How does a protein grip a surface where helix meets strand, and where charged, polar and greasy side chains lie close together? Covering nonpolar atoms is usually favorable, but any polar group that loses its water needs a new partner. Here that problem is posed by a heavy-metal-associated domain-containing protein from Cytobacillus, and the binder is a nanobody.

Target sequence, possibly a single domain of the protein: MSETTLHIKGMTCEKCVEAIENSLLAINGVERALVDLNEETAVVQYDQNQVKEQQLKDAVQNTGYQLGQ

Starting nanobody: QVQLQESGGGLVQAGGSLRLSCAASGSTDYSNYAGWYRQAPGKEREQVAGIGRNGNTDYADSVKGRFTISRDNDTVYLQMNSLKPEDTAVYYCAAAFRDSSRSGWRSRYWGQGTQVTVSS

Predicted complex (target, then binder):
Amino acid sequence: MSETTLHIKGMTCEKCVEAIENSLLAINGVERALVDLNEETAVVQYDQNQVKEQQLKDAVQNTGYQLGQ
Amino acid sequence: QVQLQESGGGLVQAGGSLRLSCAASGSTDYSNYAGWYRQAPGKEREQVAGIGRNGNTDYADSVKGRFTISRDNDTVYLQMNSLKPEDTAVYYCAAAFRDSSRSGWRSRYWGQGTQVTVSS
Repeated sequence: MSETTLHIKGMTCEKCVEAIENSLLAINGVERALVDLNEETAVVQYDQNQVKEQQLKDAVQNTGYQLGQ
Repeated sequence: QVQLQESGGGLVQAGGSLRLSCAASGSTDYSNYAGWYRQAPGKEREQVAGIGRNGNTDYADSVKGRFTISRDNDTVYLQMNSLKPEDTAVYYCAAAFRDSSRSGWRSRYWGQGTQVTVSS
């Protein structure tokens, strides 16, 4: 089980939190996610044998948000 | 604390239909993503269908046009029509809820699984 922190630009609303968390959790092998509006981050716990970090990044970008540093 | 319980599995002839149900208890957050997954012997678990808060649905190509996911507040359904032997698998429901014991993390919860067997 691995954990990564994704930085998300321009996240300003509570509905964005749910959209991002749900997009991440739709990936088989993602166990839990926590988006923090104030930190502009998503912390994701996932099985590295099933999921690559690029899939997590793609999922966030598909919601319409860009990743930051 | 959150528990998912599947029902509706069984043995069916090819071309037949089954309807799976998944009930959630222990959470009031009904706006979670929910989905049906399956695992055949010797294969990895795969997503079959998903449904989001806004009612948007998604399906694996192998079941498009035959399976329909739906939900009614506390219950998620999978209507499986025109069943084929290759649909034989253990079917799991999964949903993501706020975990009150883990500082508000949205966590995936799984049911125990229900066997679906399609005979030719």

All structures and binding outcomes here are computed, not measured. Numbering runs sequentially along each chain, without an antibody scheme. Each variant is built from the reference, the best design so far, and compared with it. Replacements are always in the binder. The first reference is the starting nanobody, which has no reliable modelled pose.

## Positions 33 and 108

What happens with Y33→N in CDR1 and R108→P in CDR3?

Prediction: The variant ranks worse. Neither it nor the reference settles convincingly on the target, so contacts cannot explain the difference.

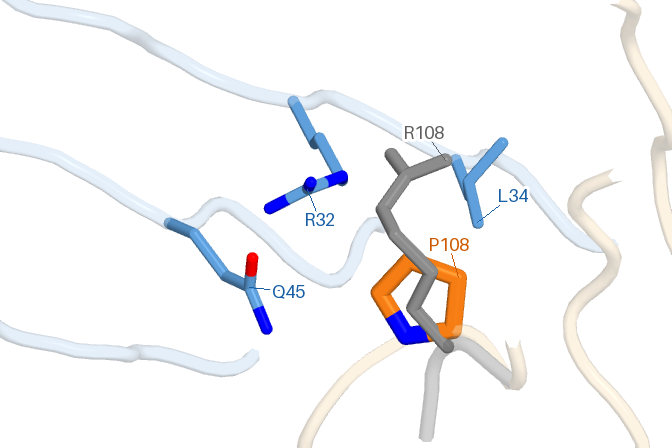
R108→P near target R32, L34 and Q45, with the old binder laid onto the new pose; close-ups show old side chains gray, new ones orange and target residues blue. Only one of the repeated predictions is pictured each time, with dashes for its possible hydrogen bonds; the description keeps to bonds found in a majority of the models.

## Position 106

How does R106→L in CDR3 fare?

Prediction: Binding is predicted to be stronger, and this becomes the reference. A credible pose appears, with L106 resting against E21 and L25 of the target helix and its backbone hydrogen bonding to that of target A33. A compact nonpolar side chain probably fits between helix and strand better than a long, charged one.

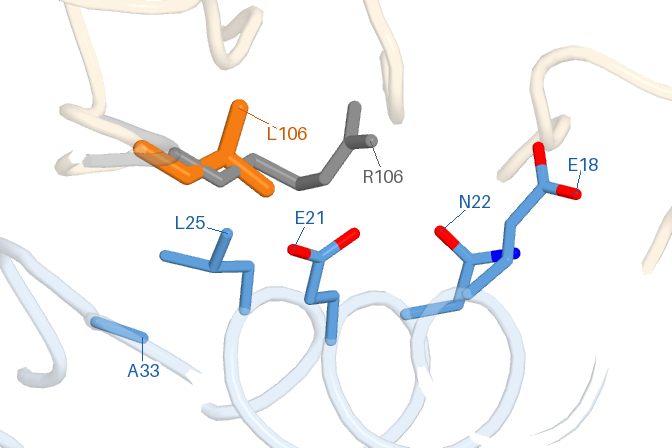
R106→L with target E18, E21, N22, L25 and A33.

## Positions 33 and 106

What if Y33→I is combined with L106→W?

Prediction: The variant ranks far worse. In the reference, binder Y33 lies against target N22, L25 and A26, so both replacements alter residues covering L25. The pose is no longer reliable, and we cannot divide the blame.

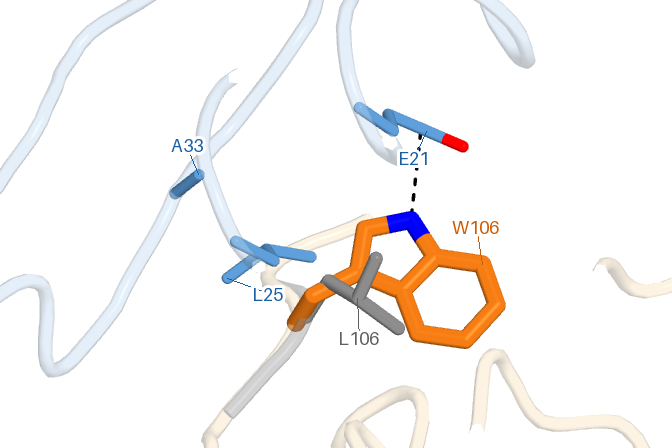
L106→W with target E21, L25 and A33.

## Position 32

Does N32→L in CDR1 make a difference?

Prediction: The ranking is about the same, and the reference stays. Asparagine grazes target E21 and N22, while leucine grazes only E21, and binder framework residue Y37 gains contact with target N28. Position 32 seems too peripheral for a greasy side chain to pay.

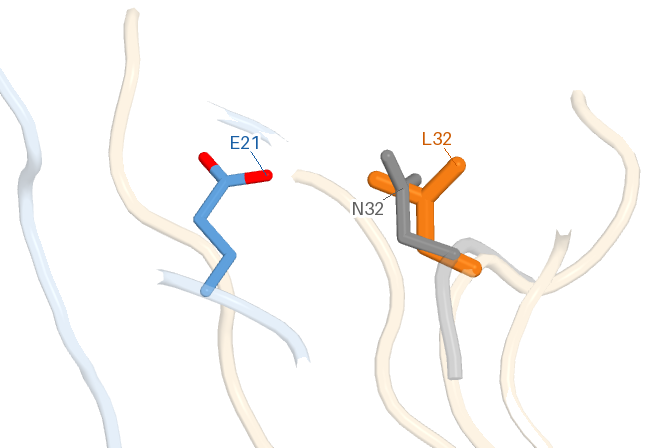
N32→L with target E21.

## Positions 103 and 107

What do S103→P and S107→T do to CDR3?

Prediction: Together they outperform the reference in silico, and both are kept. Position 103 still only brushes target L34, and 107 still leans on target R32. Proline and branched threonine may restrict the loop to a useful shape, but the contacts do not explain the gain.

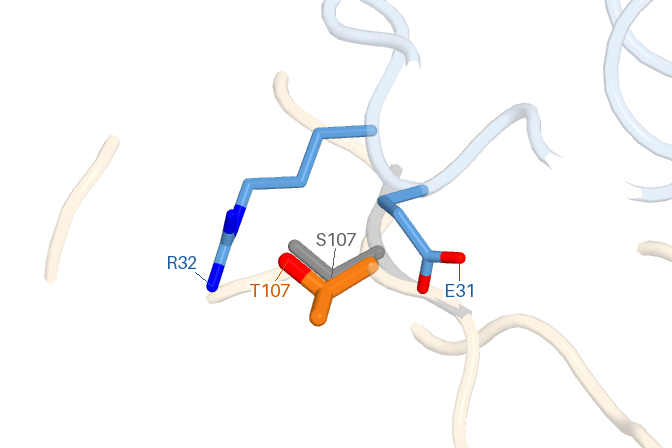
S107→T with target E31 and R32.

## An amide at 106

What follows from L106→N?

Prediction: Predicted binding is far weaker. Asparagine keeps the backbone bond to target A33 and the contact with L25, but trades packing on E21 for a hydrogen bond. Binder N32 loses the hydrogen bond to E21 that it has in the current reference. The new bond apparently cannot repay the loss of leucine's nonpolar surface.

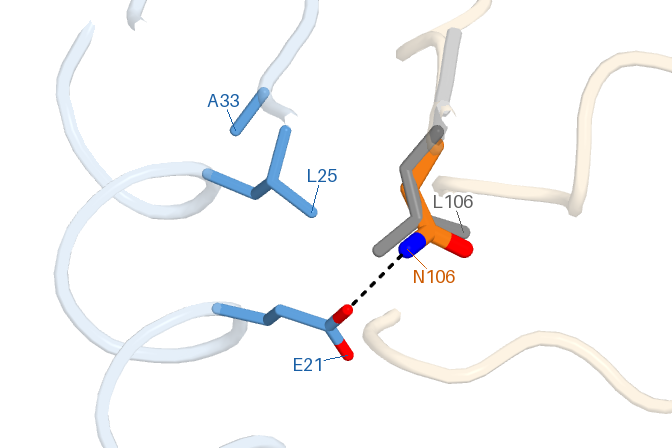
L106→N with target E21, L25 and A33.

## Positions 53, 98 and 105

How do R53→Y in CDR2 and R98→Y and W105→Q in CDR3 perform together?

Prediction: They underperform in silico. Binder Y53 gains a hydrogen bond to target E18 and contact with N22, while Y98 exchanges a salt bridge with target E21 for hydrogen bonding and packing. Binder W105 spans target R32, A33, L34, V43 and Q45, but glutamine reaches only R32 and L34. CDR1 contacts also shift, and binder Y37 loses its bond to the target A26 backbone. Reduced strand coverage is one plausible cause among several.

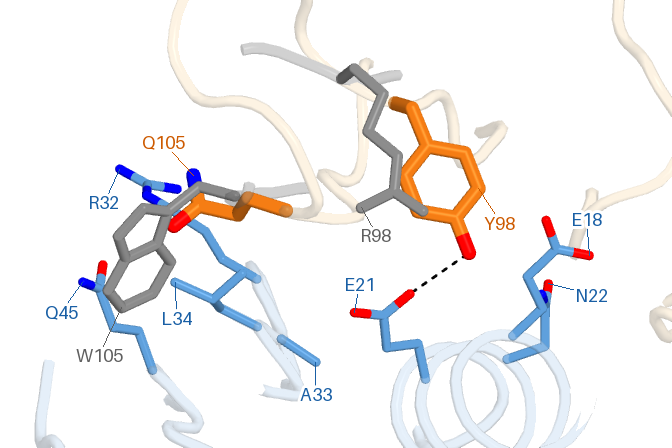
W105→Q and R98→Y with target E21, R32, A33, L34 and Q45.

## A ring at 32

What about N32→H?

Prediction: This variant ranks better and becomes the reference. Asparagine's hydrogen bond to target E21 disappears, and histidine makes no lasting target contact. The contacts leave the gain unexplained, though they suggest that bond is dispensable.

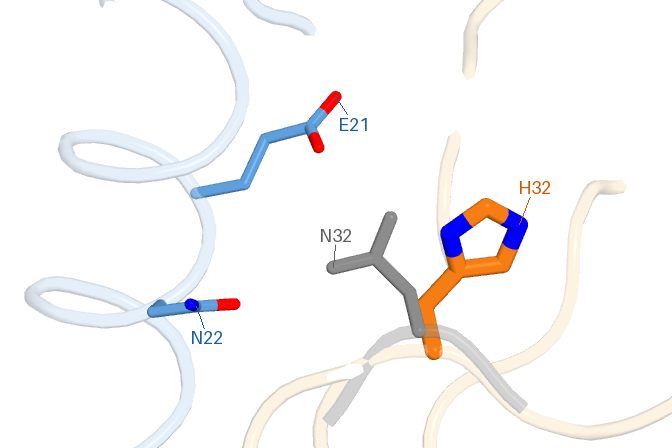
N32→H with target E21 and N22.

## Positions 33, 52 and 96

What comes of Y33→H, G52→W in CDR2 and A96→K in CDR3?

Prediction: Predicted binding is far weaker, and no dependable pose remains. In the reference, binder Y33 covers the target helix, while G52 and A96 just reach target N22 and L25, respectively. Crowding, a charge beside L25 or the loss of tyrosine could each be responsible.

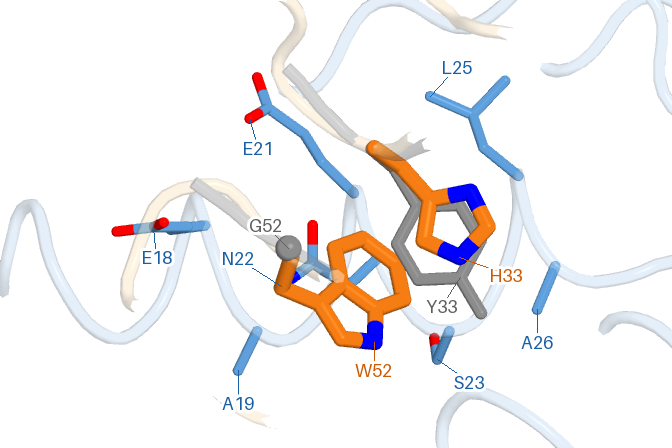
G52→W and Y33→H laid onto the earlier design's pose, with target E18, E21, N22, L25 and A26.

## Tryptophan at 106

How does L106→W behave on its own?

Prediction: It ranks far worse. Tryptophan retains leucine's contacts and adds a hydrogen bond to target E21, and binder H32 now reaches E21 and N22. Yet binder Y33 loses its packing on target N22, and framework Y37 and R45 lose their hydrogen bonds to target A26 and N28. The bulky ring probably nudges the whole nanobody out of its fit.

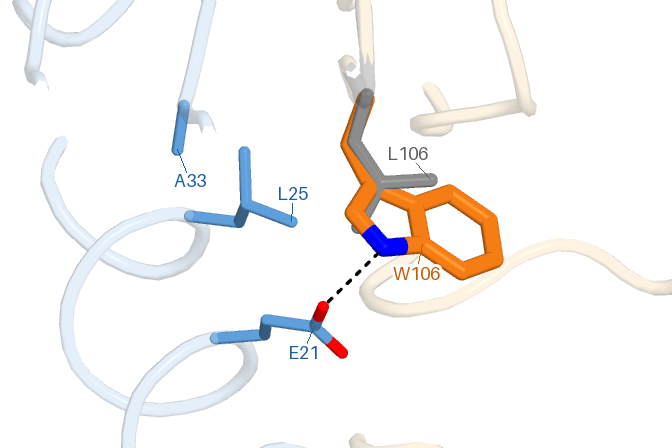
L106→W with target E21, L25 and A33.

## Positions 56, 100 and 108

What is the effect of N56→S in CDR2 with S100→P and R108→K in CDR3?

Prediction: Predicted binding is stronger, and all three enter the reference. Binder S56 now skims target N22, while position 100 still has no stable contact. Like arginine, K108 hydrogen bonds to the backbone of target L25, I27 and V30 and pairs its own backbone with E31, but it gives up N28. A positive tip suits the carbonyls exposed where a helix ends. Binder R102 also gains packing on target R32. No single replacement can be credited.

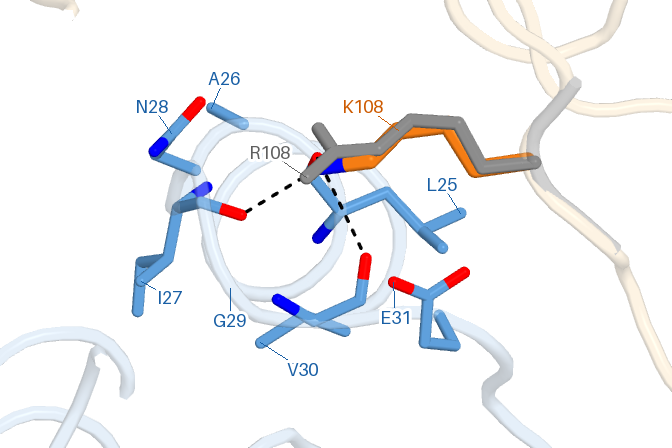
R108→K with target L25, I27, N28, V30 and E31.

## Positions 33 and 102

Where do Y33→P and the CDR3 replacement R102→Q lead?

Prediction: The variant underperforms by a wide margin in silico. Binder Q102 swaps a like-charge encounter with target R32 for a hydrogen bond, which looks favorable. P33, however, only grazes target N22 and L25 and loses A26. Uncovering the helix is the likelier cost.

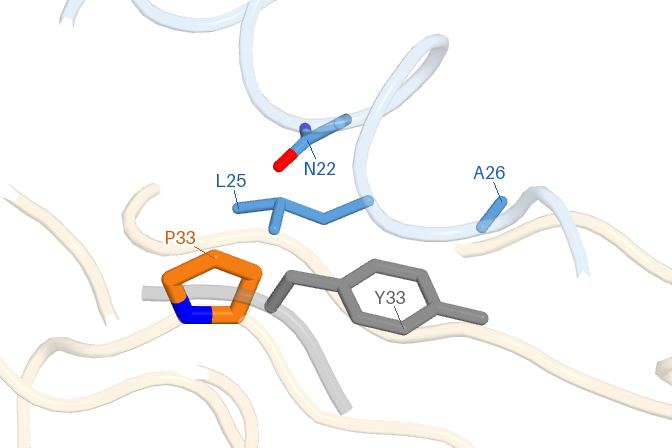
Y33→P with target N22, L25 and A26.

## Positions 102 and 107

What do two acids, R102→E and T107→D, bring?

Prediction: Predicted binding is essentially unchanged, so the reference stays. Both form salt bridges with target R32, replacing the packing of both old residues, threonine's hydrogen bond and a like-charge pairing. Water may compete well for these charges, leaving little net reward.

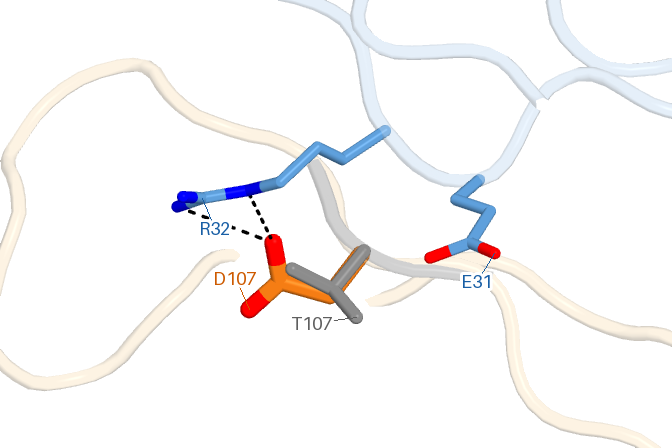
T107→D with target E31 and R32.

## Positions 102, 106 and 107

And if R102→D and T107→E come with L106→Q?

Prediction: This combination ranks worse. The acids again bridge to target R32. Binder Q106 keeps target L25 and the A33 backbone bond but loses packing on E21. Since a similar acidic pair was neutral, suspicion falls on glutamine, echoing asparagine at this position.

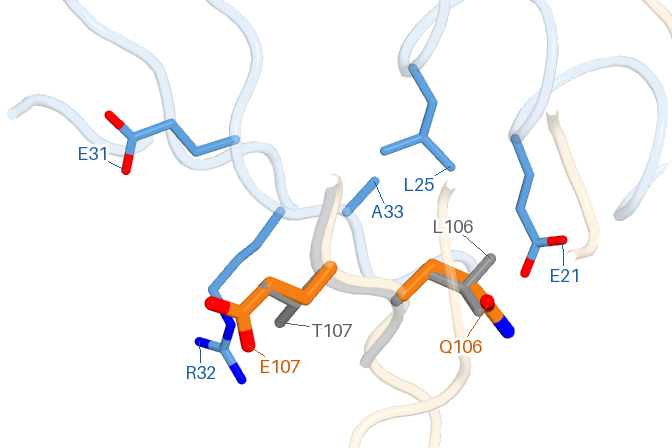
L106→Q and T107→E with target E21, L25, R32 and A33.

## Positions 54 and 104

How do N54→K in CDR2 and G104→I in CDR3 compare with the reference?

Prediction: Predicted binding is weaker. Binder K54 packs against target E18 and I104 against L34, where the old residues made only glancing contact. The added contact does not explain the decline; the loop may need a conformation that glycine adopts more easily.

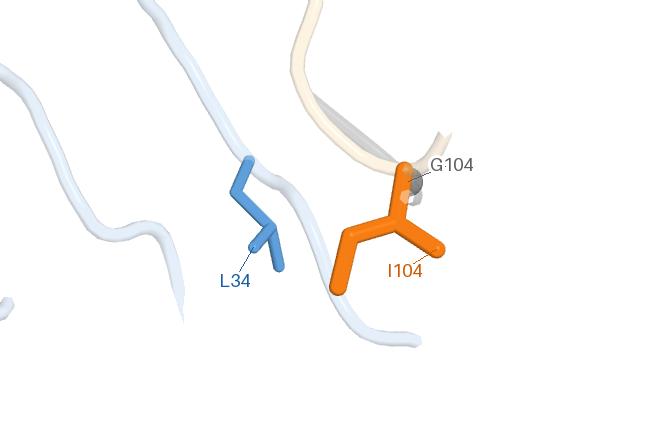
G104→I with target L34.

## Position 105

What does W105→M do?

Prediction: It underperforms in silico. Methionine still covers target R32, A33 and L34, but falls short of V43 and Q45 on the neighboring strand. Glutamine also missed these, which suggests that tryptophan's breadth matters, beyond its being nonpolar.

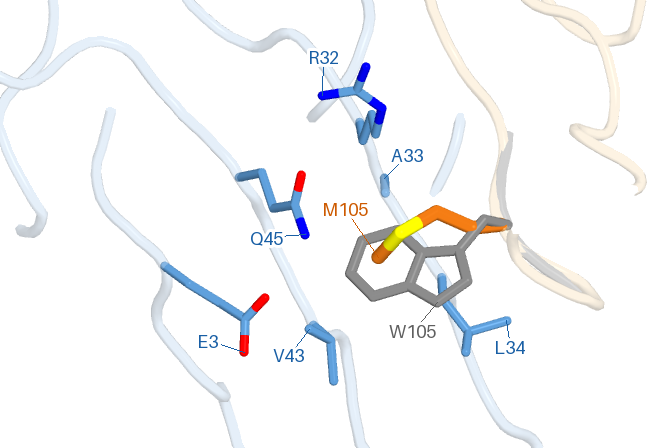
W105→M with target R32, A33, L34, V43 and Q45.

## Positions 33, 104 and 107

What results from Y33→A, G104→S and T107→A?

Prediction: The variant ranks far worse. Binder A33 keeps target N22 but loses L25 and A26, while S104 touches as lightly as glycine did. A107 loses the hydrogen bond to target R32, and binder R102 loses its packing there. New contacts from binder Y37 to target N28 and K108 to E31 do not compensate. The missing tyrosine ring is again a suspect, though not isolated.

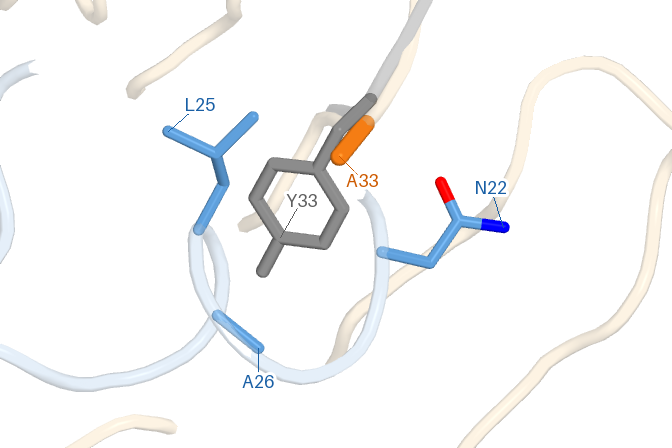
Y33→A with target N22, L25 and A26.

## Positions 52, 102 and 106

How do G52→Y, R102→L and L106→W fare as a set?

Prediction: Predicted binding is far weaker. Binder Y52 packs against target N22, while L102 scarcely reaches target R32. W106 again adds a hydrogen bond to target E21, and binder H32 gains contacts with E18 and E21. Tryptophan at 106 caused a large drop alone, so it could account for this one.

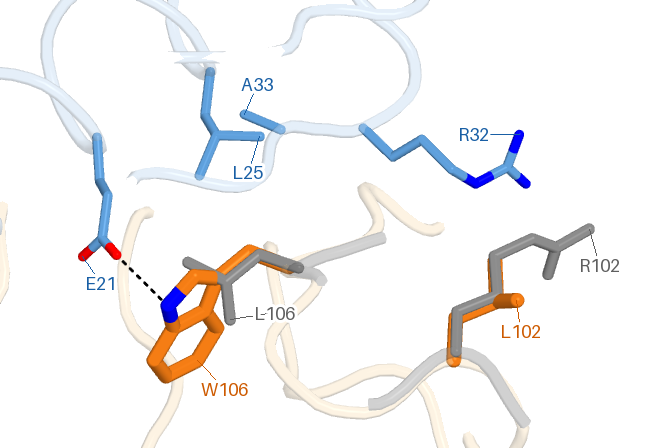
L106→W and R102→L with target E21, L25, R32 and A33.

## What the target asks for

The best design carries N32→H, N56→S, S100→P, S103→P, R106→L, S107→T and R108→K. It ranks far better than the start, with a confidently modelled interface.

Its sequence: QVQLQESGGGLVQAGGSLRLSCAASGSTDYSHYAGWYRQAPGKEREQVAGIGRNGSTDYADSVKGRFTISRDNDTVYLQMNSLKPEDTAVYYCAAAFRDPSRPGWLTKYWGQGTQVTVSS

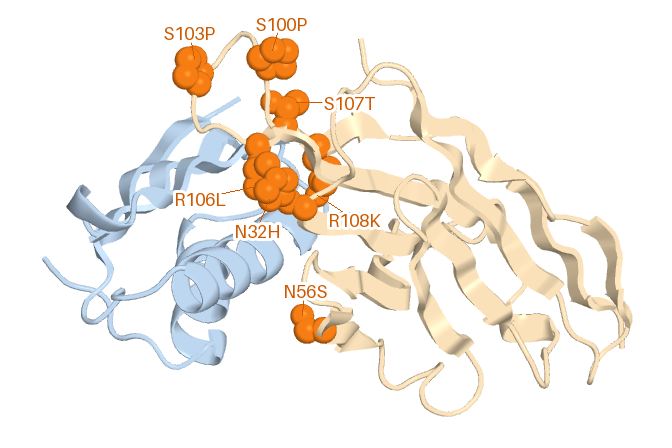
The final complex, with the target pale blue, the binder pale orange and side chains that differ from the start as orange spheres.

The predictions favor nonpolar cover around target L25. At binder 106 they favor leucine, with its backbone paired to target A33; charged, amide and bulky aromatic alternatives all rank lower. Binder Y33 covers the same helix, and every variant lacking it ranks worse, although it is never replaced alone. A96 sits close by, and enlarging it or G52 finds no support.

Across the target's strands, the predictions favor broad tryptophan at binder 105. At the helix end, the preferred design offers K108 to the target backbone, flanked by framework hydrogen bonds from Y37 to target A26 and R45 to target N28. Binder R102 and T107 meet target R32, where salt bridges bring no predicted gain. Above all, the predictions argue against sacrificing well-fitted packing for an extra hydrogen bond.